# Mutating a minibinder against a DUF2695 domain-containing protein

The target was a DUF2695 domain-containing protein from Actinomycetes.

Target sequence: MTHTPATEAEEFVAELAEALTAPDPGECVFCYLARMTGQFGCDTTPRWARRWRERCAPRATALLRRLAARGGFCDCEVFLNGWSYRADLLVLDPDSGLLDWPLEDPACEGVRAGSTQGCALWVPRRRDR

Starting binder sequence: NNMVKMMRKIIKVYKGFLERQIKKYEEEGDDKDPEIKMILTILRANYEEAVYIENEILPKLAQ

Here is the predicted structure of the unmutated complex.
Amino acid sequence: MTHTPATEAEEFVAELAEALTAPDPGECVFCYLARMTGQFGCDTTPRWARRWRERCAPRATALLRRLAARGGFCDCEVFLNGWSYRADLLVLDPDSGLLDWPLEDPACEGVRAGSTQGCALWVPRRRDR
Amino acid sequence: NNMVKMMRKIIKVYKGFLERQIKKYEEEGDDKDPEIKMILTILRANYEEAVYIENEILPKLAQ
Repeated sequence: MTHTPATEAEEFVAELAEALTAPDPGECVFCYLARMTGQFGCDTTPRWARRWRERCAPRATALLRRLAARGGFCDCEVFLNGWSYRADLLVLDPDSGLLDWPLEDPACEGVRAGSTQGCALWVPRRRDR
Repeated sequence: NNMVKMMRKIIKVYKGFLERQIKKYEEEGDDKDPEIKMILTILRANYEEAVYIENEILPKLAQ
């Protein structure tokens, strides 16, 4: 392998990318999606949900289909249409008078290995509003 | 170049993490503790390397 400043930087950044984008142990899919979309954004695909499934629940081959069934066709739509934090975790925005996500993400409460359920922070949204 | 754009995003997230850790140790750490001094030295060196990659390496890869 050729070691130049450019190739060393590419290798270093690849290691950083793995470390920064790996799901944490026991981290549920929705906490992971919130963390990844907050840091890196949504690219209009379910790229972070796909990565979480591959790393944490590889046998759950229907996960992305389940997310899409509730309107989560990309990672951000999972939160727009499918799931939300429990209401008691939301904070009042004094300017708008509306409840919003907390400024800092609540700590994931964990799920058992292989589970595709949200941890105790998450509830499914109502579909018809 | 999409690869360089991705590398830049990774480096910016890493720099943000380092900045928060540095601030934490500067505000909450015992500045007389040799281990705290060593941690800060390492964090600052890593921050400077990230800045070097961002400013000197990535633009050349984008050419």

All structures and binding outcomes described here were predicted by computation, and none was measured.

## Candidate 1: I10→G + I53→V

In the starting design, the first baseline, binder I10 on helix 1 packed against target V13, L16, A17 and F40. Binder I53 on helix 2 met target A9 and F12. Should the binder carry both mutations, the prediction ran, its affinity would fall sharply. No reliable bound arrangement emerged. Glycine removes the side chain and destabilizes helices, so it probably suited this hydrophobic patch poorly, although the shorter V53 may have contributed.

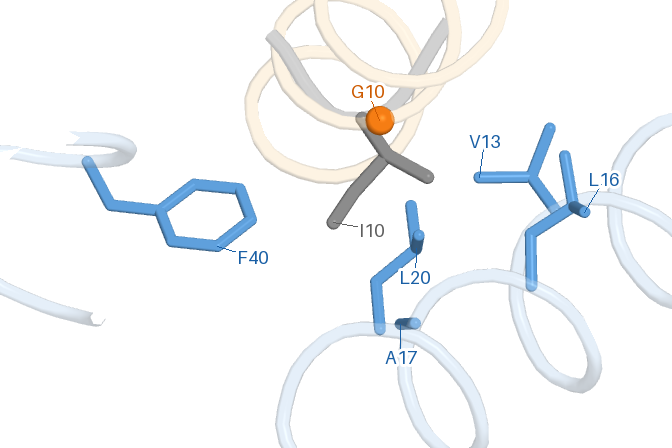
I10→G, laid onto the baseline pose near target V13, L16, A17 and F40, with the old side chain gray, the new residue orange and target residues blue. Dashes in these pictures mark polar contacts in a single prediction; the discussion ignores those that don't recur across predictions.

## Candidate 2: M7→A + K9→H + I53→T + L61→I

Binder M7 lay against target E10 and V13, while K9 packed on target F40 and hydrogen-bonded to its backbone. Binder I53 met target A9 and F12, and L61 grazed target A6 and E10. Relative to the baseline, this candidate was predicted to bind far worse. Its position on the target was uncertain. Alanine and threonine offer less nonpolar surface, and histidine lacks lysine's reach, so several contacts may have weakened together.

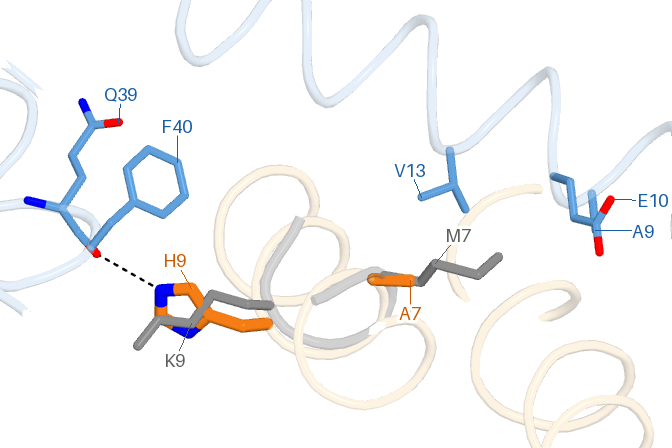
K9→H and M7→A beside target A9, E10, V13, Q39 and F40.

## Candidate 3: K9→D + Y14→L

Binder K9 held target F40, and its helix 1 neighbor Y14 rested on target F12 and L16. With these mutations in place, the target was expected to be engaged much less well. The model could not place the binder with confidence. Short, negative aspartate can neither donate lysine's hydrogen bond nor cover an aromatic ring well, a plausible cause that could not be separated from the loss of tyrosine.

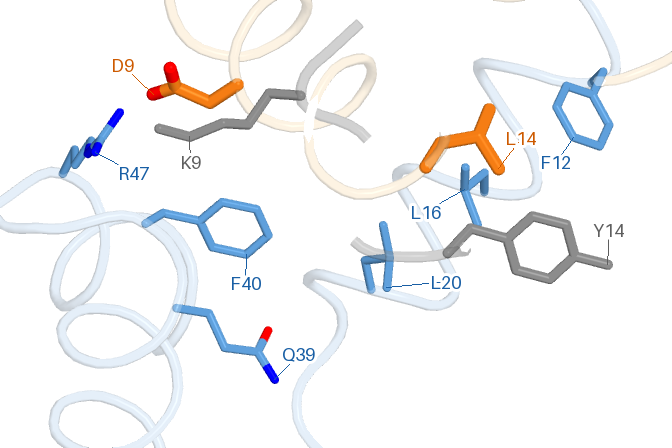
Y14→L and K9→D with target F12, L16, Q39 and F40.

## Candidate 4: M7→R + I11→L + Y14→F + I57→V

Binder M7 and I11 both touched target V13, with M7 also reaching target E10. Binder Y14 covered target F12 and L16, and I57 met target A9. Swapping in all four gave a weaker predicted binder, with no dependable pose. Arginine might have paired with target E10, but it also brought charge near the nonpolar target V13. The other mutations were conservative, and the cause remained unresolved.

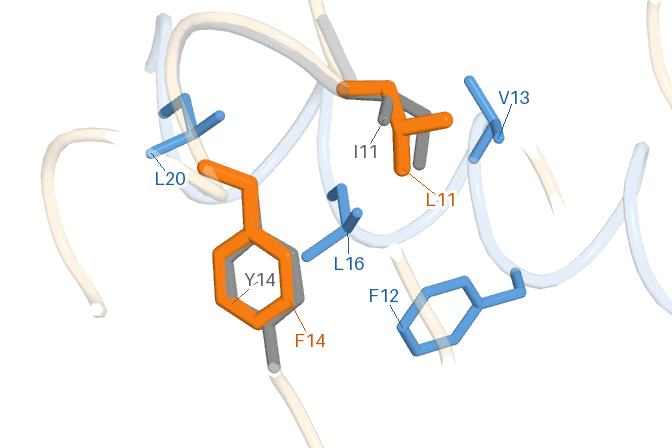
Y14→F and I11→L, laid onto the baseline pose near target F12, V13 and L16.

## Candidate 5: M7→F + Y14→N

Binder M7 packed on target E10 and V13, and Y14 on target F12 and L16. If the binder carried this pair, its computed affinity dropped steeply. No convincing complex formed in the model. A rigid ring may have fitted poorly where flexible methionine had been, and asparagine would have set a polar amide against hydrophobic side chains.

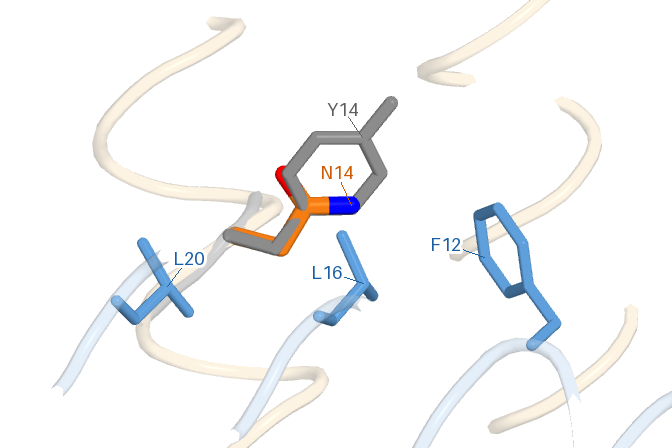
Y14→N, laid onto the baseline pose near target F12, L16 and L20.

## Candidate 6: Y14→F + P34→S + N46→L + I57→V

Binder Y14 touched target F12 and L16, and I57 touched target A9. Binder P34 and N46, on helix 2, made no lasting contact. Compared with the baseline, the candidate was expected to bind worse, and its placement was unreliable. It shared Y14→F + I57→V with candidate 4, which cast suspicion on that pair, but no contacts were available to explain the loss.

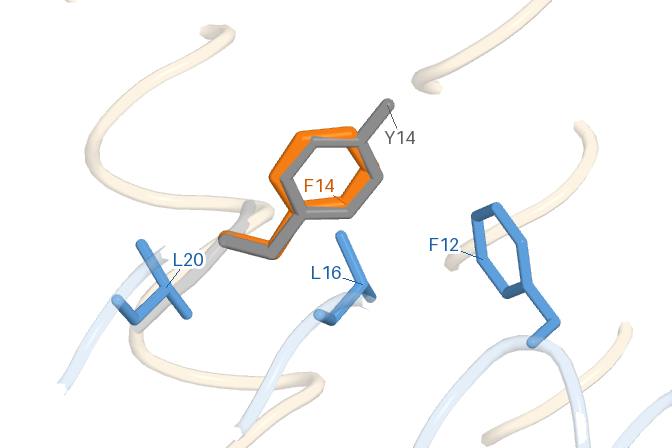
Y14→F, laid onto the baseline pose beside target F12, L16 and L20.

## Candidate 7: I10→H + I57→K

Binder I10 sat among target V13, L16, A17 and F40, while I57 lay on target A9. With both replaced, modelled engagement of the target was far poorer, and no trustworthy pose was found. Each mutation put a polar group against nonpolar surface, probably costing hydration without supplying a partner in return.

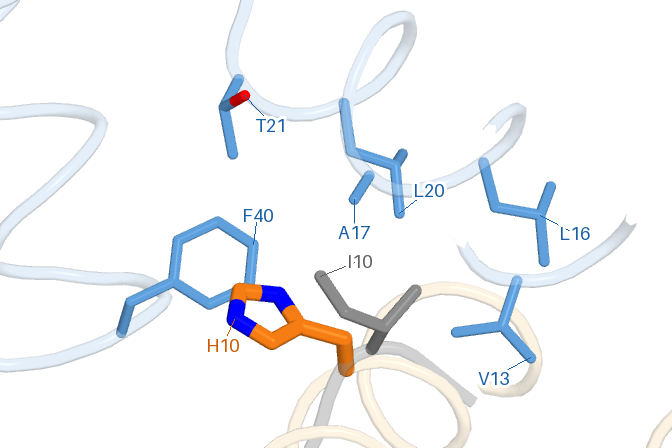
I10→H, laid onto the baseline pose among target V13, L16, A17 and F40.

## Candidate 8: M3→K + L61→I

Near the binder's two ends, M3 brushed target E10, and L61 brushed target A6 and E10. Swapping in lysine and isoleucine produced a stronger predicted binder, which became the baseline. Binder K3 packed against target E10 and formed a salt bridge with it, while I61 settled onto target A6. Both marginal contacts had firmed up, one through opposite charges and one through nonpolar packing, and either could have supplied the gain.

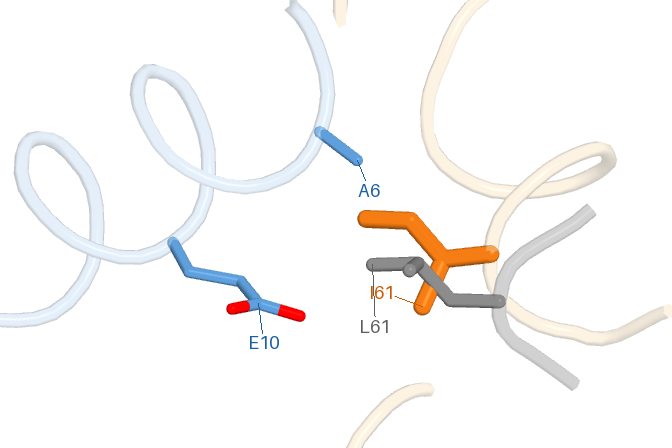
L61→I next to target A6 and E10.

## Candidate 9: I11→V + Y14→F + I57→V + I61→L

In the new baseline, binder I11 touched target V13, Y14 touched target F12 and L16, I57 touched target P5 and A9, and I61 touched target A6. Should the binder take these four mutations, its affinity was predicted to fall a long way. Binder F14 and L61 kept their partners, but V11 only grazed target V13, and V57 lost target P5. Shortening two side chains while keeping a large ring at position 14 may have loosened the fit.

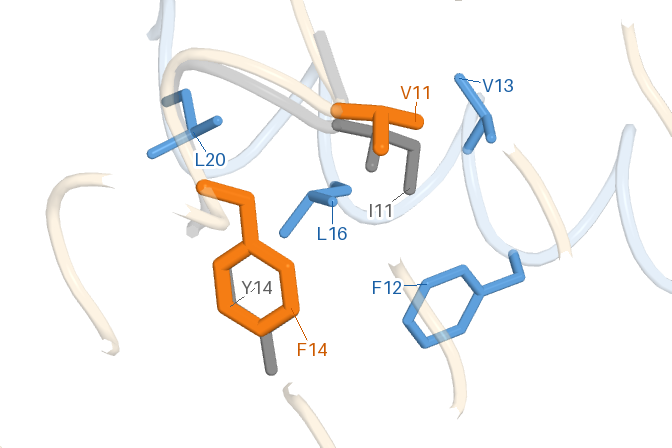
Y14→F and I11→V against target F12, V13 and L16.

## Candidate 10: I53→L + I57→A

On helix 2, binder I53 packed on target F12, and I57 on target P5 and A9. Relative to the baseline, predicted binding was much worse. Binder L53 touched both target A9 and F12, whereas A57 scarcely reached target A9. Alanine was probably too short to fill its place, although leucine's different branching may also have mattered.

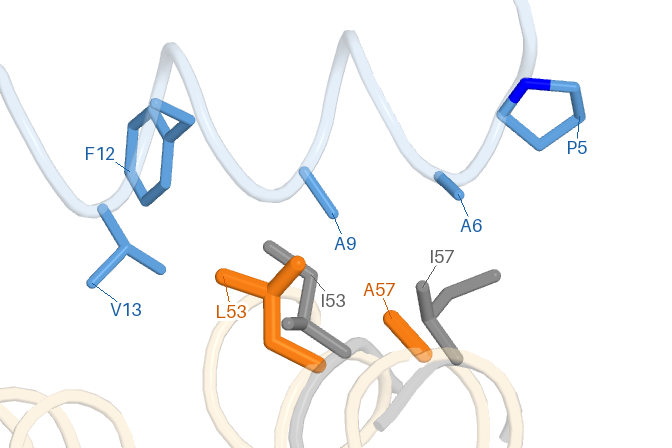
I53→L and I57→A facing target P5, A9 and F12.

## Candidate 11: I10→V + I11→L + Y14→A + I57→V

Binder I10 contacted target V13, L16, A17 and F40, and I11 contacted target V13. Binder Y14 lay on target F12 and L16, and I57 on target P5 and A9. With all four mutations in place, the target was predicted to be engaged better, and this candidate became the baseline.

Binder V10 gave up target F40, A14 gave up target F12, and V57 gave up target P5, while L11 stayed on target V13. Unchanged residues, however, gained contacts: binder M7 reached target A9, K9 hydrogen-bonded to the backbone of target Q39, and F17 packed on target L20. Smaller side chains may have let helix 1 seat more snugly. Since I11→L and I57→V had also appeared in poorer candidates, the benefit seemed to depend on the combination.

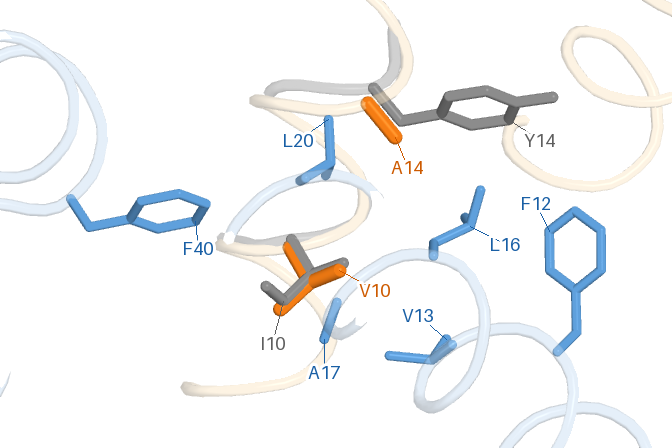
I10→V and Y14→A with target F12, V13, L16, A17 and F40.

## Candidate 12: K3→F + A14→F + K60→A + I61→L

Binder K3 formed the salt bridge to target E10, A14 touched target L16, and I61 touched target A6. Binder K60 had no steady partner. Swapping in this set left a far weaker binder in the prediction, bound in a different pose. Binder F14 met target F12, while F3, A60 and L61 made no persistent contact. Losing the contacts at both ends while adding central bulk probably displaced the binder.

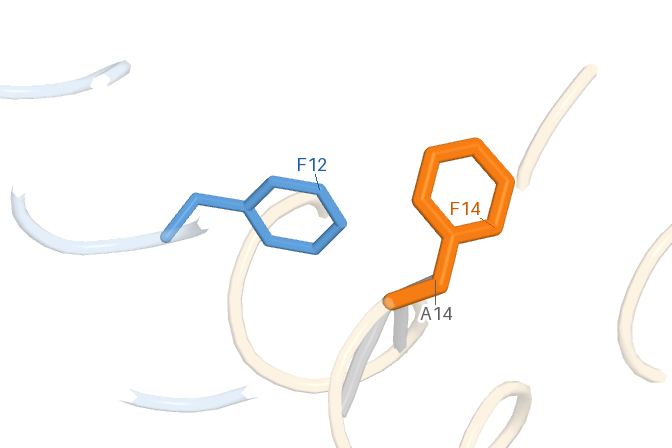
A14→F near target F12, with the baseline binder laid onto the candidate's pose.

## Candidate 13: V10→I + A14→Y + E49→I + Y52→F

Binder V10 packed on target V13, L16 and A17, and A14 on target L16. On helix 2, E49 rested on target F12, and Y52 had no regular contact. If the binder carried these mutations, its expected affinity fell greatly. Binder I10 regained target F40, Y14 and I49 kept their positions' partners, and F52 stayed clear. However, binder K9 lost its hydrogen bond to target Q39, and binder V13 and F17 both left target L20. Restored bulk at positions 10 and 14 may have undone the snugger seating.

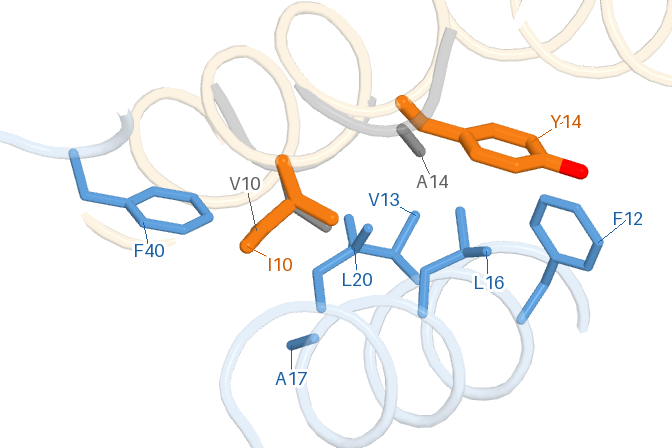
V10→I and A14→Y near target V13, L16, A17, L20 and F40.

## Candidate 14: V13→L + A14→F + I53→L + V57→E

Binder V13 nestled against target L20, Q39 and F40, and A14 against target L16. Binder I53 met target A9 and F12, and V57 met target A9. Against the baseline, the candidate was computed to bind far worse, with no settled pose. Crowding on helix 1 and a carboxylate facing nonpolar target A9 were both plausible causes.

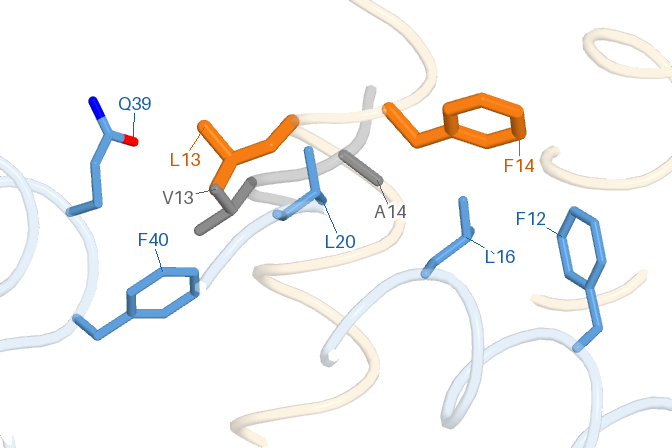
V13→L and A14→F beside target L16, L20, Q39 and F40.

## Candidate 15: K9→L + N46→I

Binder K9 packed on target F40 and hydrogen-bonded to the backbone of target Q39, while N46 just brushed target F12. With both mutations in place, the target was predicted to be engaged about as well as before, and the baseline was retained. Binder L9 still covered target F40, and I46 packed on target F12, but the hydrogen bond vanished and binder F17 left target L20. Added hydrophobic packing may have offset those losses.

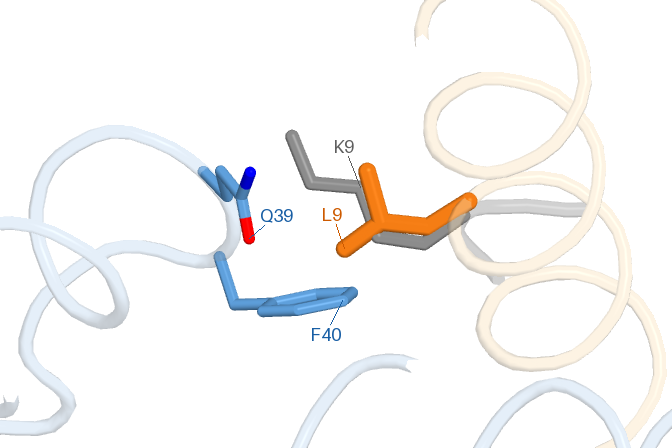
K9→L alongside target Q39 and F40.

## Candidate 16: V13→F + E49→W

Binder V13 touched target L20, Q39 and F40, and E49 touched target F12. Swapping in two aromatic residues gave a much weaker predicted binder that could not be placed reliably. Rings often suit hydrophobic surfaces, but these probably needed more room than the interface offered.

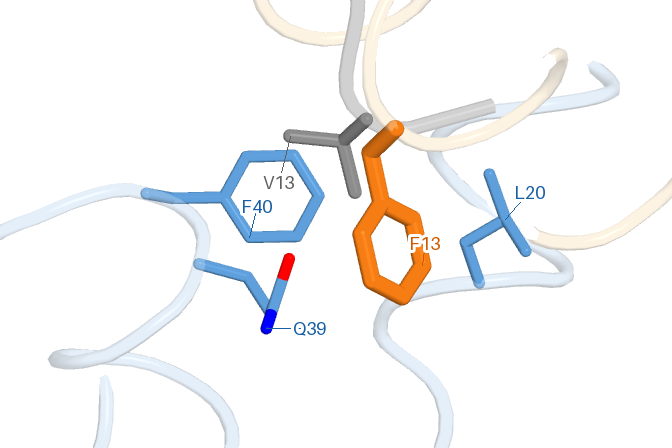
V13→F among target L20, Q39 and F40.

## Candidate 17: A14→V + E49→Q

Binder A14 lay on target L16, and E49 on target F12. Should the binder carry this pair, the model indicated, its affinity would drop markedly. No credible pose emerged. Branched valine may have crowded alanine's place, or glutamate's charge may have mattered in a way its packing did not reveal.

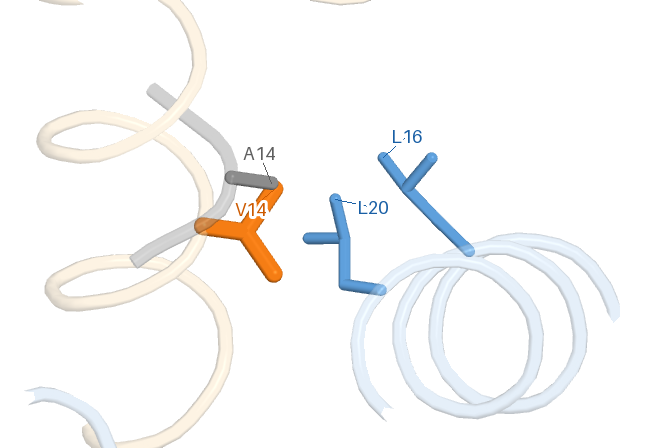
A14→V next to target L16 and L20.

## Candidate 18: V10→N + E49→Q

Binder V10 packed on target V13, L16 and A17, and E49 on target F12. Relative to the baseline, this pair was expected to bind far worse, and the bound arrangement was uncertain. Asparagine's amide probably suited the nonpolar patch poorly, although E49→Q, shared with candidate 17, could have contributed to both losses.

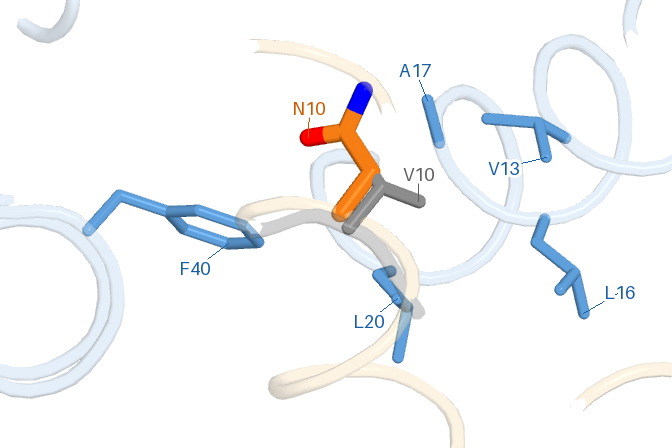
V10→N, laid onto the baseline pose near target V13, L16 and A17.

## Candidate 19: K9→S + V13→A

Binder K9 and V13 both contacted target Q39 and F40, and binder V13 also reached target L20. With both shortened, predicted engagement was much poorer. Binder S9 barely reached target Q39 and F40, and A13 kept only target F40. The hydrogen bond was gone, and the small side chains probably left this patch underpacked.

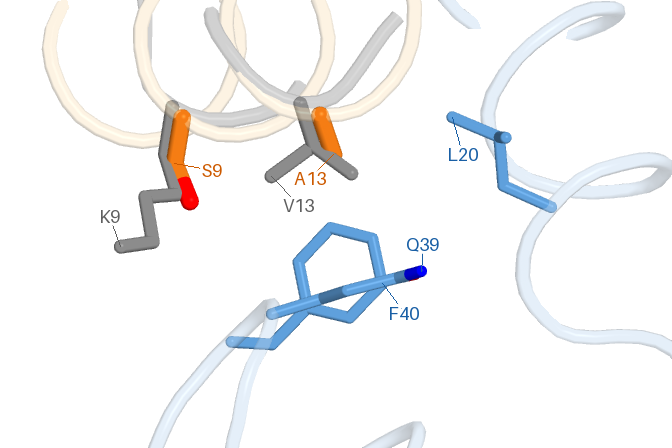
V13→A and K9→S facing target L20, Q39 and F40.

## The final design and what the predictions favored

Candidate 11 was the best design overall, carrying M3→K + I10→V + I11→L + Y14→A + I57→V + L61→I. It was predicted to bind far better than the start, with a confidently modelled interface.

Final binder sequence: NNKVKMMRKVLKVAKGFLERQIKKYEEEGDDKDPEIKMILTILRANYEEAVYIENEVLPKIAQ

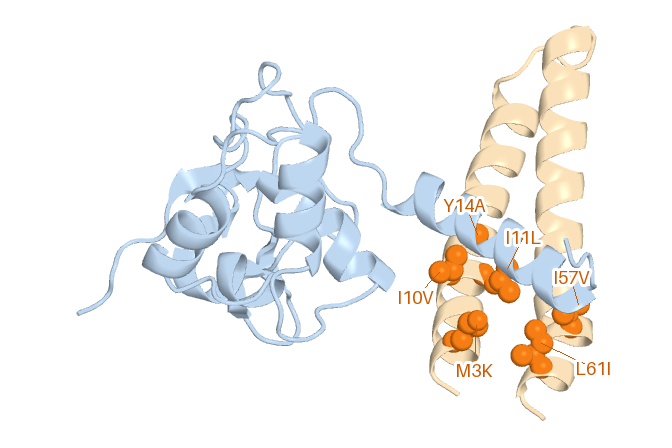
The whole final complex, with the target pale blue, the binder pale orange and side chains that differ from the start as orange spheres.

The predictions favored a closely fitted, largely nonpolar face against the target's helices. On helix 1, binder V10 covered target V13, L16 and A17, and A14 left room beside target L16, with M7 and L11 on target V13 and F17 on target L20. Binder position 13 appeared to need valine's intermediate size, since candidates with larger or smaller residues there fared much worse. Helix 2 supplied branched aliphatic side chains: I53 for target A9 and F12, V57 for target A9, and I61 for target A6.

At the edges, the predictions favored a positive residue at binder position 3 to pair with target E10, and enough length at position 9 to cover target F40. Lysine there also bonded to the target's backbone, though leucine was tolerated alongside N46→I. Binder E49, on target F12, was best left alone on this evidence.

The mutations to avoid were glycine or polar residues at binder position 10, charge or alanine at 57, short polar residues at 9, and renewed bulk at 14 once the smaller side chains were in place. Because every candidate combined mutations, these preferences remained inferences about residues acting together.